Student: The target is a lipoprotein. The site is a face of β-strands and a neighbouring loop, rich in aspartate and serine.

Target sequence: MKTLKITFLLSAFVLFISCSKDEDTFARVTVNGTQLTASPSDFTVGDRSDFNGDVDASFTGNGGTATRKFSWNNNLSTADYNADVTLAREGSFRIIVEDSEGVIVLDRSIQGGTEPDSISGVTDAGASGIWVVTIEVVNFKGDGSFSLSEGD

Starting design, a helical minibinder of 80 residues: DEFRELVREYRFMKMRAYRLVRKLRRSGLYDDYIRRLIHDYLYRRLRDFLDFAERRLSPDDFRFFEEFVLRRFRRFLEEV

Backbone model:
């Protein structure tokens, strides 16, 4: 009896996952007009083909969860950041920025349904060069924006 | 969704304004006179944007949009 119930629950759980709850929810992150995917990429803001070198990111979702990464070329030691979100109480937004040596210079979050729903400031100082930006949205029902530019 | 698109455009406008103010502060050019000029400019941009939004949204949606934007814009100006 117990073994049969456990097997049924595991089978139902697998079928339930396979029946695409993920198809009904999404979270989308766009950086400078390019939609990011879950795969790490060579996408770099501020190489020689990016005229101004600033990050303009937007994100939107209906309850999805996503982690997206991209690189940013920073010739200075800090960056100015601003994020502004509207999202439901269950969800969150997190931004992590690592300098060219992999040191975290920014790790900030916004929780849905709380104030403040925006953050701004200057990162910690780090080594200049190629910085790695991670945008994480969890149960993200809403929209938001994030910007990053050279600081000092 | 036109409401969401307009909120996104408002946020980009605010982010670019923040970037400008930060550059002016670093350069030493952001005194009381320049701050007033920038605030006047940003209010004009906001008024034009609200006029645009009013033509695109239903009256009820515009009322919520205007309240949302004005509250956040006043807070932004207090910070810059």
């Amino acid at each position: 009896m117990k073994t049969l119930k456990i097997t049924f629950l595991l089978s139902a759980f697998v079928l339930f996952i396979s029946c695409s709850k993920d198809e009904d929810t999404f979270a989308r992150v766009t950086v400078n007009g390019t939609q990011l995917t879950a795969s790490p990429s060579d996408f770099t803001v501020g190489d020689r083909s990016d005229f101004n070198g600033d990050v303009d990111a937007s994100f939107t979702g209906n309850g999805g969860t996503a982690t997206r990464k991209f690189s940013w070329n920073n010739n200075l030691s800090t960056a100015d950041y601003n994020a502004d979100v509207t999202l439901a109480r269950e969800g969150s937004f997190r931004i992590i920025v690592e300098d060219s040596e992999g040191v975290i210079v920014l790790d900030r979050s916004i929780q849905g349904g709380t104030e403040p729903d925006s953050i701004s400031g200057v990162t910690d100082a780090g080594a200049s060069g190629i910085w790695v930006v991670t945008i994480e949205v969890v149960n993200f029902k809403g929209d938001g924006s994030f910007s990053l530019s050279e600081g000092d | 969704d036109e409401f969401r698109e307009l909120v996104r455009e408002y946020r980009f406008m605010k982010m670019r304004a923040y970037r400008l103010v930060r550059k002016l502060r670093r350069s030493g050019l952001y005194d009381d006179y320049i701050r007033r000029l920038i605030h006047d400019y940003l209010y004009r941009r906001l008024r034009d944007f609200l006029d645009f939004a009013e033509r695109r949204l239903s009256p009820d949606d515009f009322r919520f949009f205007e309240e949302f934007v004005l509250r956040r814009f006043r807070r932004f100006l207090e910070e810059v």

What are the comparisons based on?

Tutor: Every structure and binding change comes from a computer model's assessment of the interface, not from measurement.

Student: What happens with Lys14→Thr and Arg22→Met in the binder's first helix?

Tutor: Predicted binding is much stronger, and this candidate becomes the template, the best design so far and the basis for further replacements. Thr14 gives up a salt bridge to target Asp84. Met22 still rests against target Asp80, though without arginine's charge pairing. The binder shifts, and its Arg11 and Met15 gain contacts. That reseating may outweigh the lost bridges, but neither replacement can take the credit alone.

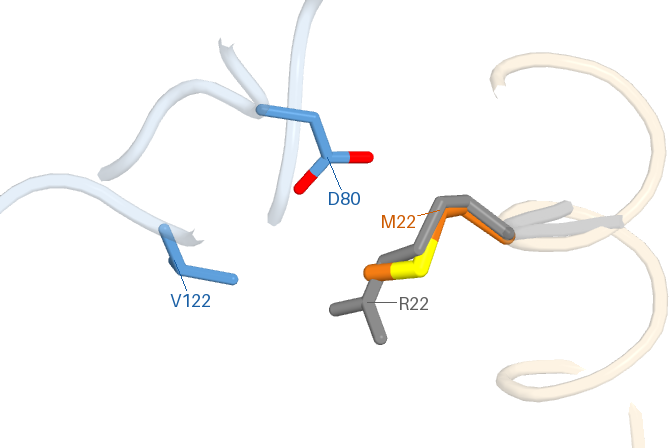
Arg22→Met near target Asp80 and Val122, with the old side chain gray, the new one orange and target residues blue. Dashes in these pictures mark polar contacts in a single prediction; the description keeps to bonds found in a majority of the models.

Student: And Arg11→Glu, with Arg72→Glu in the third helix?

Tutor: The pair is predicted to destabilize the complex greatly. Both arginines formed salt bridges with target Asp84, with Arg11 also reaching Asp143 and Arg72 reaching Asp117. The candidate cannot be placed reliably, but glutamates would plausibly repel those acids.

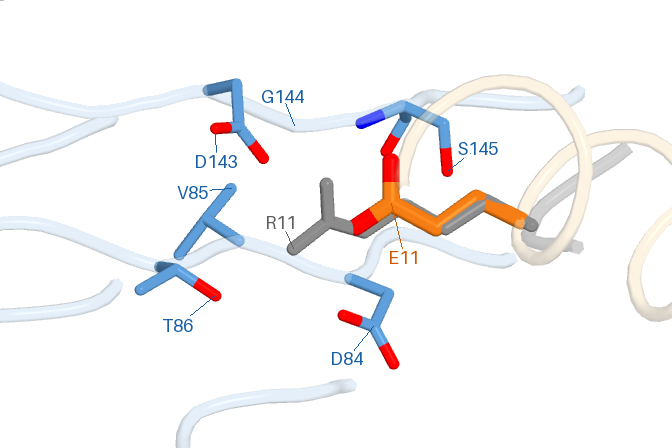
Arg11→Glu overlaid on the template's pose, near target Asp84, Thr86 and Asp143.

Student: What about Tyr18→Ala in the first helix?

Tutor: Predicted binding is weaker. The ring lay against target Asn82 and Ser120, whereas alanine only grazes Asn82. The binder shifts and its Met15 trades contacts, apparently without making up for the missing ring.

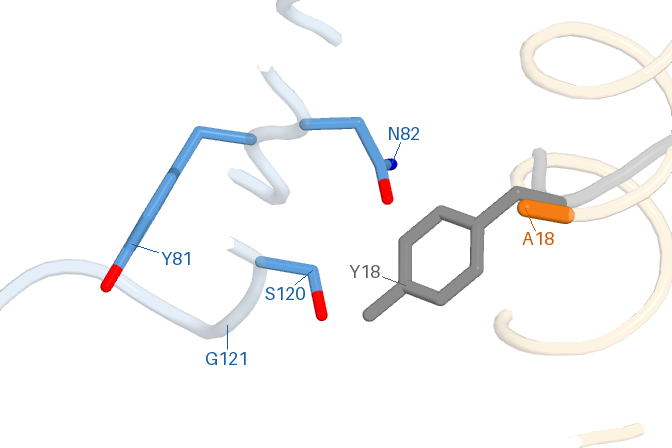
Tyr18→Ala near target Asn82 and Ser120.

Student: How does Phe68→Asp in the third helix fare?

Tutor: The modelled interface improves, and the template takes on Asp68. Local contacts don't explain this: phenylalanine hardly reached target Thr86, and aspartate sits near the like-charged target Asp117. The gain may come from a shift that brings binder Met15 onto target Asn82 and Ala83 and lets binder Tyr18 hydrogen-bond to the backbone of Gly121.

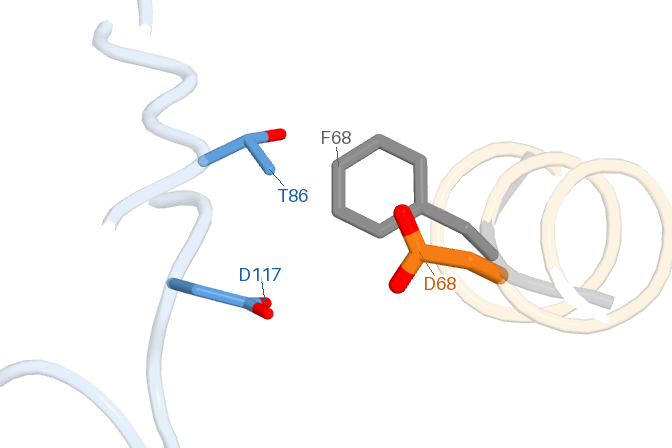
Phe68→Asp near target Thr86 and Asp117, with the old binder overlaid on the new pose.

Student: And Phe12→Tyr in the first helix?

Tutor: It is predicted to bind far more weakly. Phenylalanine covered target Asp56, Ala57, Ser58 and Ser145, while tyrosine only brushes Asp56 and Ser58. Binder Arg8 and Met15 lose packing too. There may be no room for the added hydroxyl.

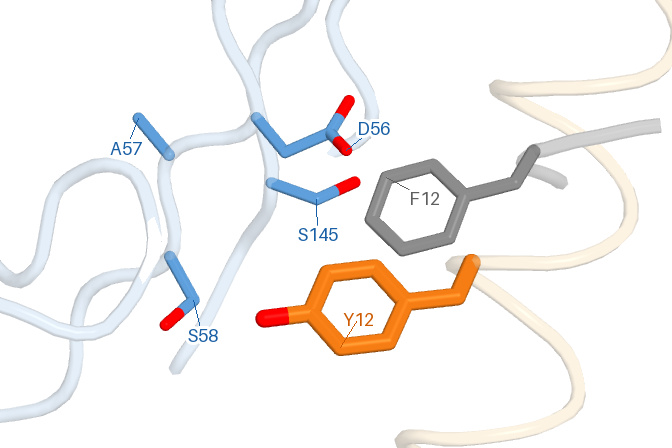
Phe12→Tyr near target Asp56, Ala57, Ser58 and Ser145.

Student: What does Arg71→His do in the third helix?

Tutor: The calculation disfavors it. Salt bridges to Glu115 and Asp117 in the target's loop give way to a hydrogen bond with Glu115. Histidine, shorter and mostly neutral, probably suits this acidic loop less well.

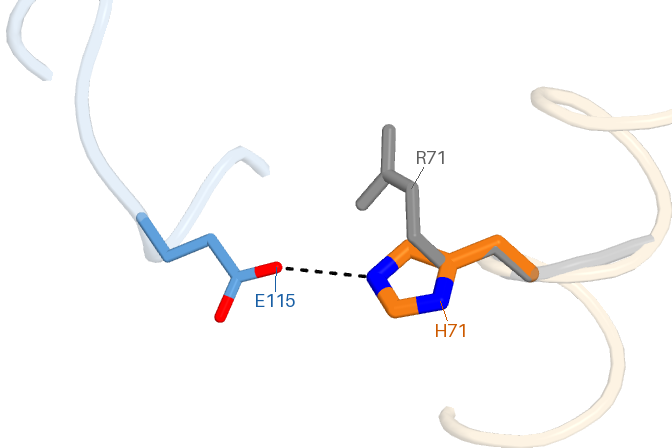
Arg71→His near target Glu115, with the old binder overlaid on the new pose.

Student: What about Arg8→Glu with Thr14→Lys, both in the first helix?

Tutor: This candidate is predicted to bind more tightly and becomes the template. Glu8 keeps the packing against target Ser58 and adds a hydrogen bond to it, while the restored Lys14 pairs with target Asp84 again. Either or both could be responsible.

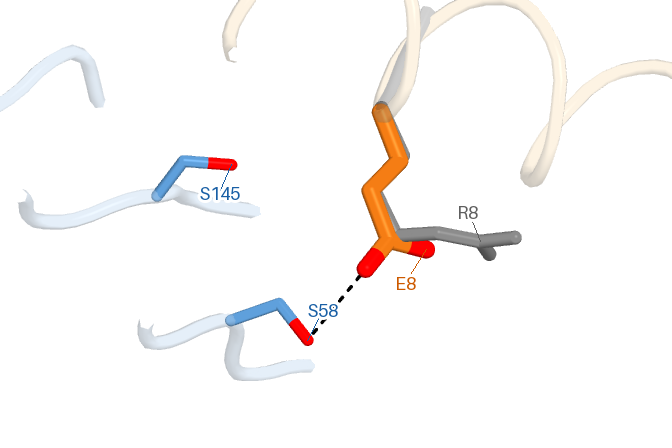
Arg8→Glu near target Ser58 and Ser145.

Student: And Arg11→Val?

Tutor: The modelled interface deteriorates sharply. Arginine stretched across target Asp84, Asp143 and Ser145 and hydrogen-bonded to Thr86. Valine scarcely meets Asp84 and Ser145, suggesting that this position needs reach and hydrogen-bond donors.

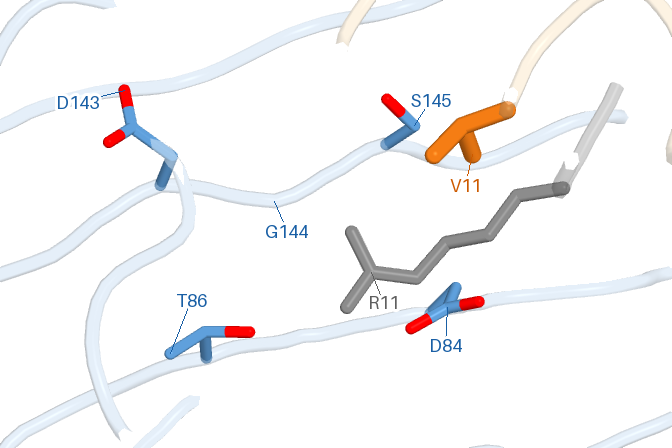
Arg11→Val near target Asp84, Thr86, Asp143 and Ser145.

Student: How about Arg11→Lys with Lys14→Arg?

Tutor: Predicted binding is much weaker, although the charges are unchanged. Arg14 keeps the bridge to target Asp84, but Lys11 settles against target Gly144 and Ser145, leaving Asp84, Thr86 and Asp143. Binder Glu8 and Phe12 also lose packing. Arginine's broad, flat tip may matter at position 11, though the paired swap doesn't isolate it.

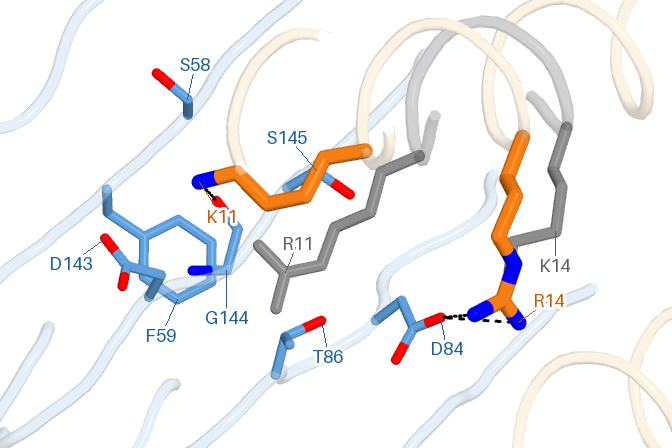
Arg11→Lys and Lys14→Arg near target Asp84, Thr86, Gly144 and Ser145.

Student: What happens with Phe12→Leu?

Tutor: It is strongly disfavored by the calculation. Of the ring's target partners, leucine keeps only Asp56, and binder Met15 comes away from target Ser145 and Phe146. Together with the tyrosine result, this suggests that the patch prefers a flat ring with no polar addition.

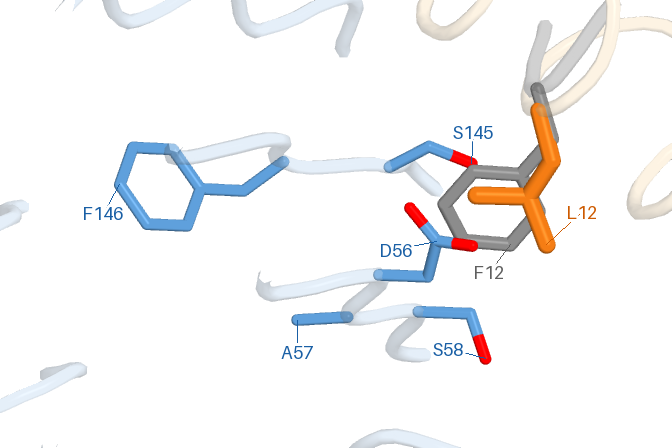
Phe12→Leu near target Asp56, Ala57, Ser58 and Ser145.

Student: And Arg19→His in the first helix?

Tutor: It is predicted to stabilize the complex, so His19 joins the template. Salt bridges to target Asp54 and Asp56 disappear, but histidine keeps the hydrogen bond to Ser147 and nestles against Asp80, Ser147, Leu148 and Ser149. Binder Lys23 also gains a hydrogen bond to Ser149. Here a close fit seems to be worth more than charge.

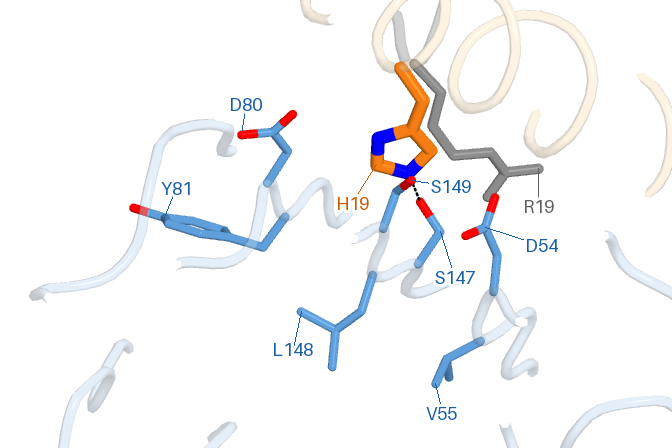
Arg19→His near target Asp54, Asp80, Ser147, Leu148 and Ser149.

Student: What about His19→Ser?

Tutor: That candidate is predicted to bind much more weakly. Serine hydrogen-bonds to target Ser149, but the ring's packing and its bond to Ser147 are gone, as is the bond from binder Lys23. A small polar group apparently cannot fill the space.

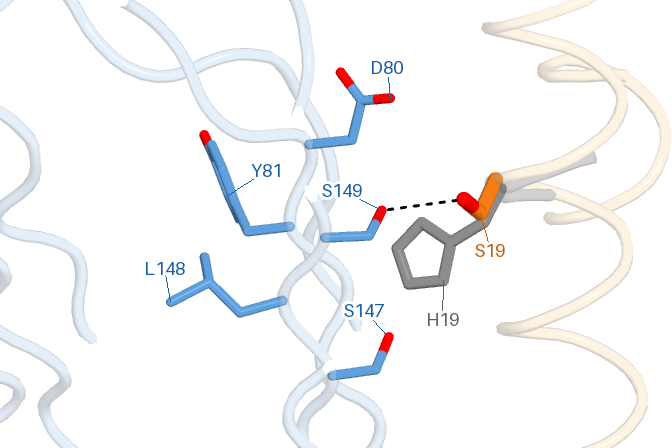
His19→Ser near target Asp80, Ser147 and Ser149.

Student: How do Arg11→Tyr and Arg26→His, both in the first helix, fare?

Tutor: Together they are predicted to destabilize the complex markedly. Tyr11 keeps much of the packing, but loses the bond to target Thr86 and meets Asp143 with a hydrogen bond instead of a salt bridge. His26 hydrogen-bonds to target Asp80, where arginine formed salt bridges with Asp80 and Asp152. The binder shifts and its Phe12 loses packing. Lost charge at either position could contribute.

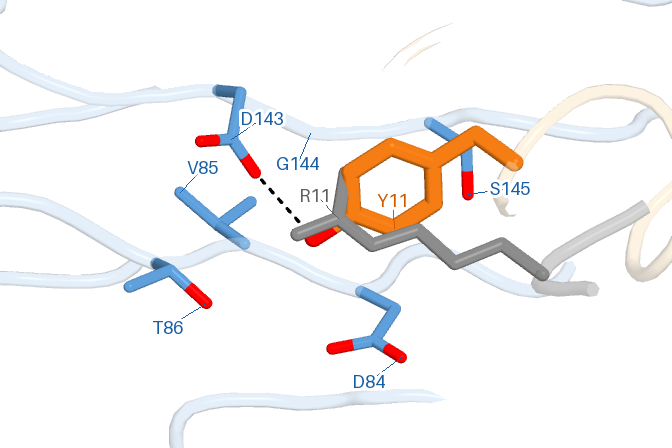
Arg11→Tyr near target Asp84, Thr86 and Asp143.

Student: And Arg16→Ser in the first helix, with Arg75→Glu in the third?

Tutor: The modelled interface deteriorates greatly. Ser16 loses the salt bridge to target Asp56, and nearby binder Phe12 loses some packing. Arg75 only skimmed the target's loop, but glutamate puts a negative charge near its Asp117. Lost attraction and added repulsion may both count.

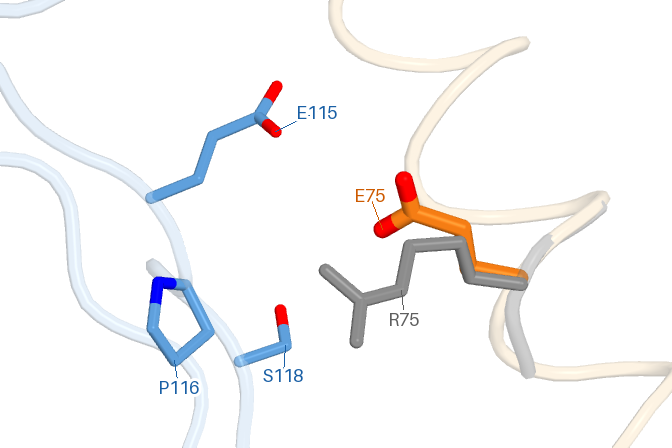
Arg75→Glu near target Glu115, Pro116 and Ser118.

Student: What about Arg11→Thr with Arg26→Phe?

Tutor: Predicted binding is far weaker, and no dependable bound arrangement emerges. Neither new side chain could reproduce the arginines' salt bridges, to target Asp143 from position 11 and to Asp80 and Asp152 from position 26, which may be why.

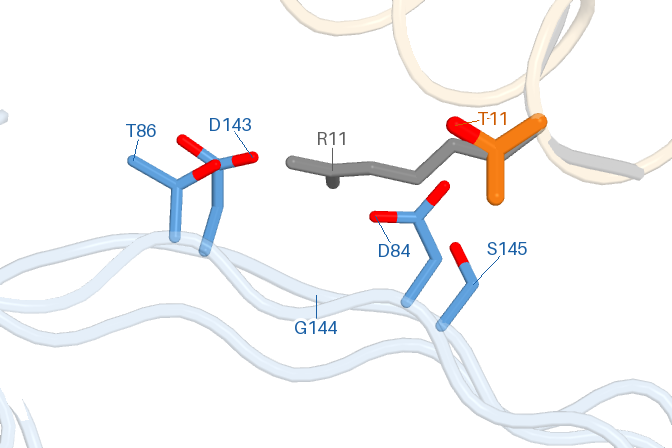
Arg11→Thr overlaid on the template's pose, near target Asp84, Thr86 and Asp143.

Student: And Arg11→Leu with Phe12→Glu?

Tutor: The calculation heavily disfavors the pair and leaves the binder's placement uncertain. Presumably leucine forfeits arginine's polar bonds, while glutamate removes the ring and brings a like charge toward target Asp56.

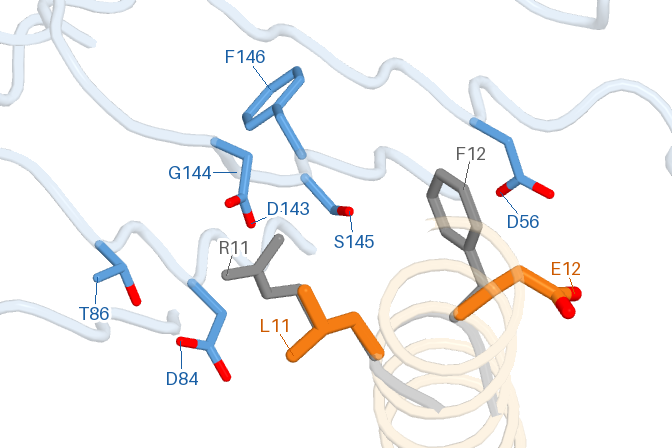
Arg11→Leu and Phe12→Glu overlaid on the template's pose, near target Asp56, Asp84, Asp143 and Ser145.

Student: What do Tyr18→Leu and Arg72→Phe do?

Tutor: This candidate is predicted to bind far more weakly, with a pose too uncertain to read. Tyr18 lay against target Ser120 and bonded to the backbone of Gly121. Arg72 paired with target Asp84 and Asp117 and hydrogen-bonded to Thr86. Nonpolar side chains cannot supply those bonds, though each replacement's share is unknown.

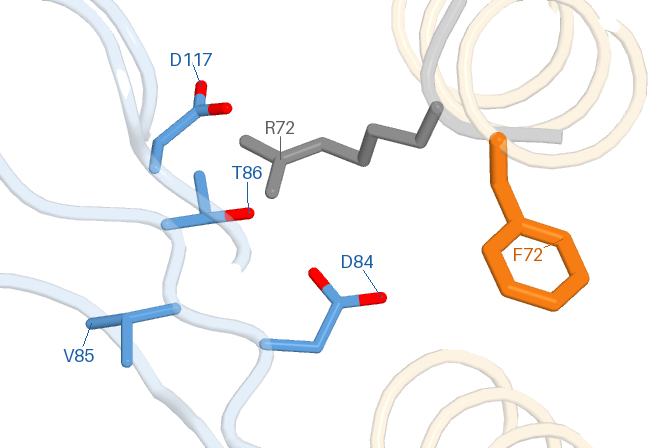
Arg72→Phe overlaid on the template's pose, near target Asp84, Val85, Thr86 and Asp117.

Student: Which candidate is best overall?

Tutor: The one that differs from the start by Arg8→Glu, Arg19→His, Arg22→Met and Phe68→Asp. Its interface is modelled with confidence, and its predicted binding is much stronger than the starting design's.

Its sequence: DEFRELVEEYRFMKMRAYHLVMKLRRSGLYDDYIRRLIHDYLYRRLRDFLDFAERRLSPDDFRFFEEDVLRRFRRFLEEV

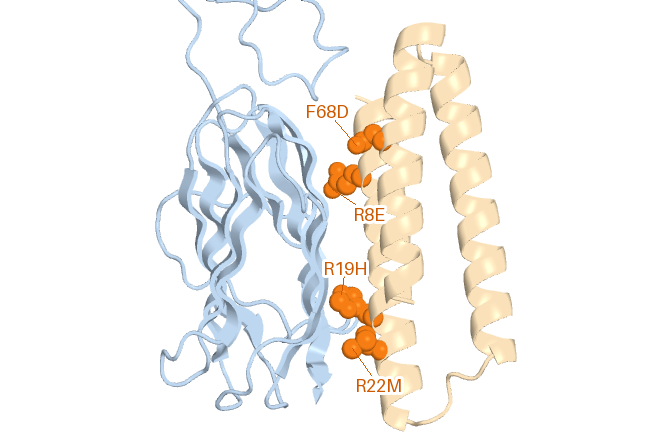
The whole final complex, with the target pale blue, the binder pale orange and side chains that differ from the start as orange spheres.

Student: So what does this target want from a binder?

Tutor: The predictions favor a first helix fitted closely to the strands. That means Arg11 reaching among target Asp84, Thr86 and Asp143, Phe12 over target Asp56 to Ser58, Tyr18 beside target Ser120, and His19 against target Ser147 to Ser149. Binder Met15 lies in the middle of this surface, though no candidate varies it.

On the third helix, they favor Arg71 facing the acidic loop. Binder Lys14, Arg16, Arg26 and Arg72 also pair with target acids, but the evidence for them comes from combined replacements, as it does for Glu8 and Met22.

The calculation disfavors replacing Arg11 or Phe12, even with similar residues, putting small side chains at 18 or 19, and stripping out arginines in pairs. Yet it does not reward positive charge everywhere on this acidic face: the favored design gives up arginines at 8, 19 and 22 and accepts an aspartate at 68, apparently in exchange for a better fit.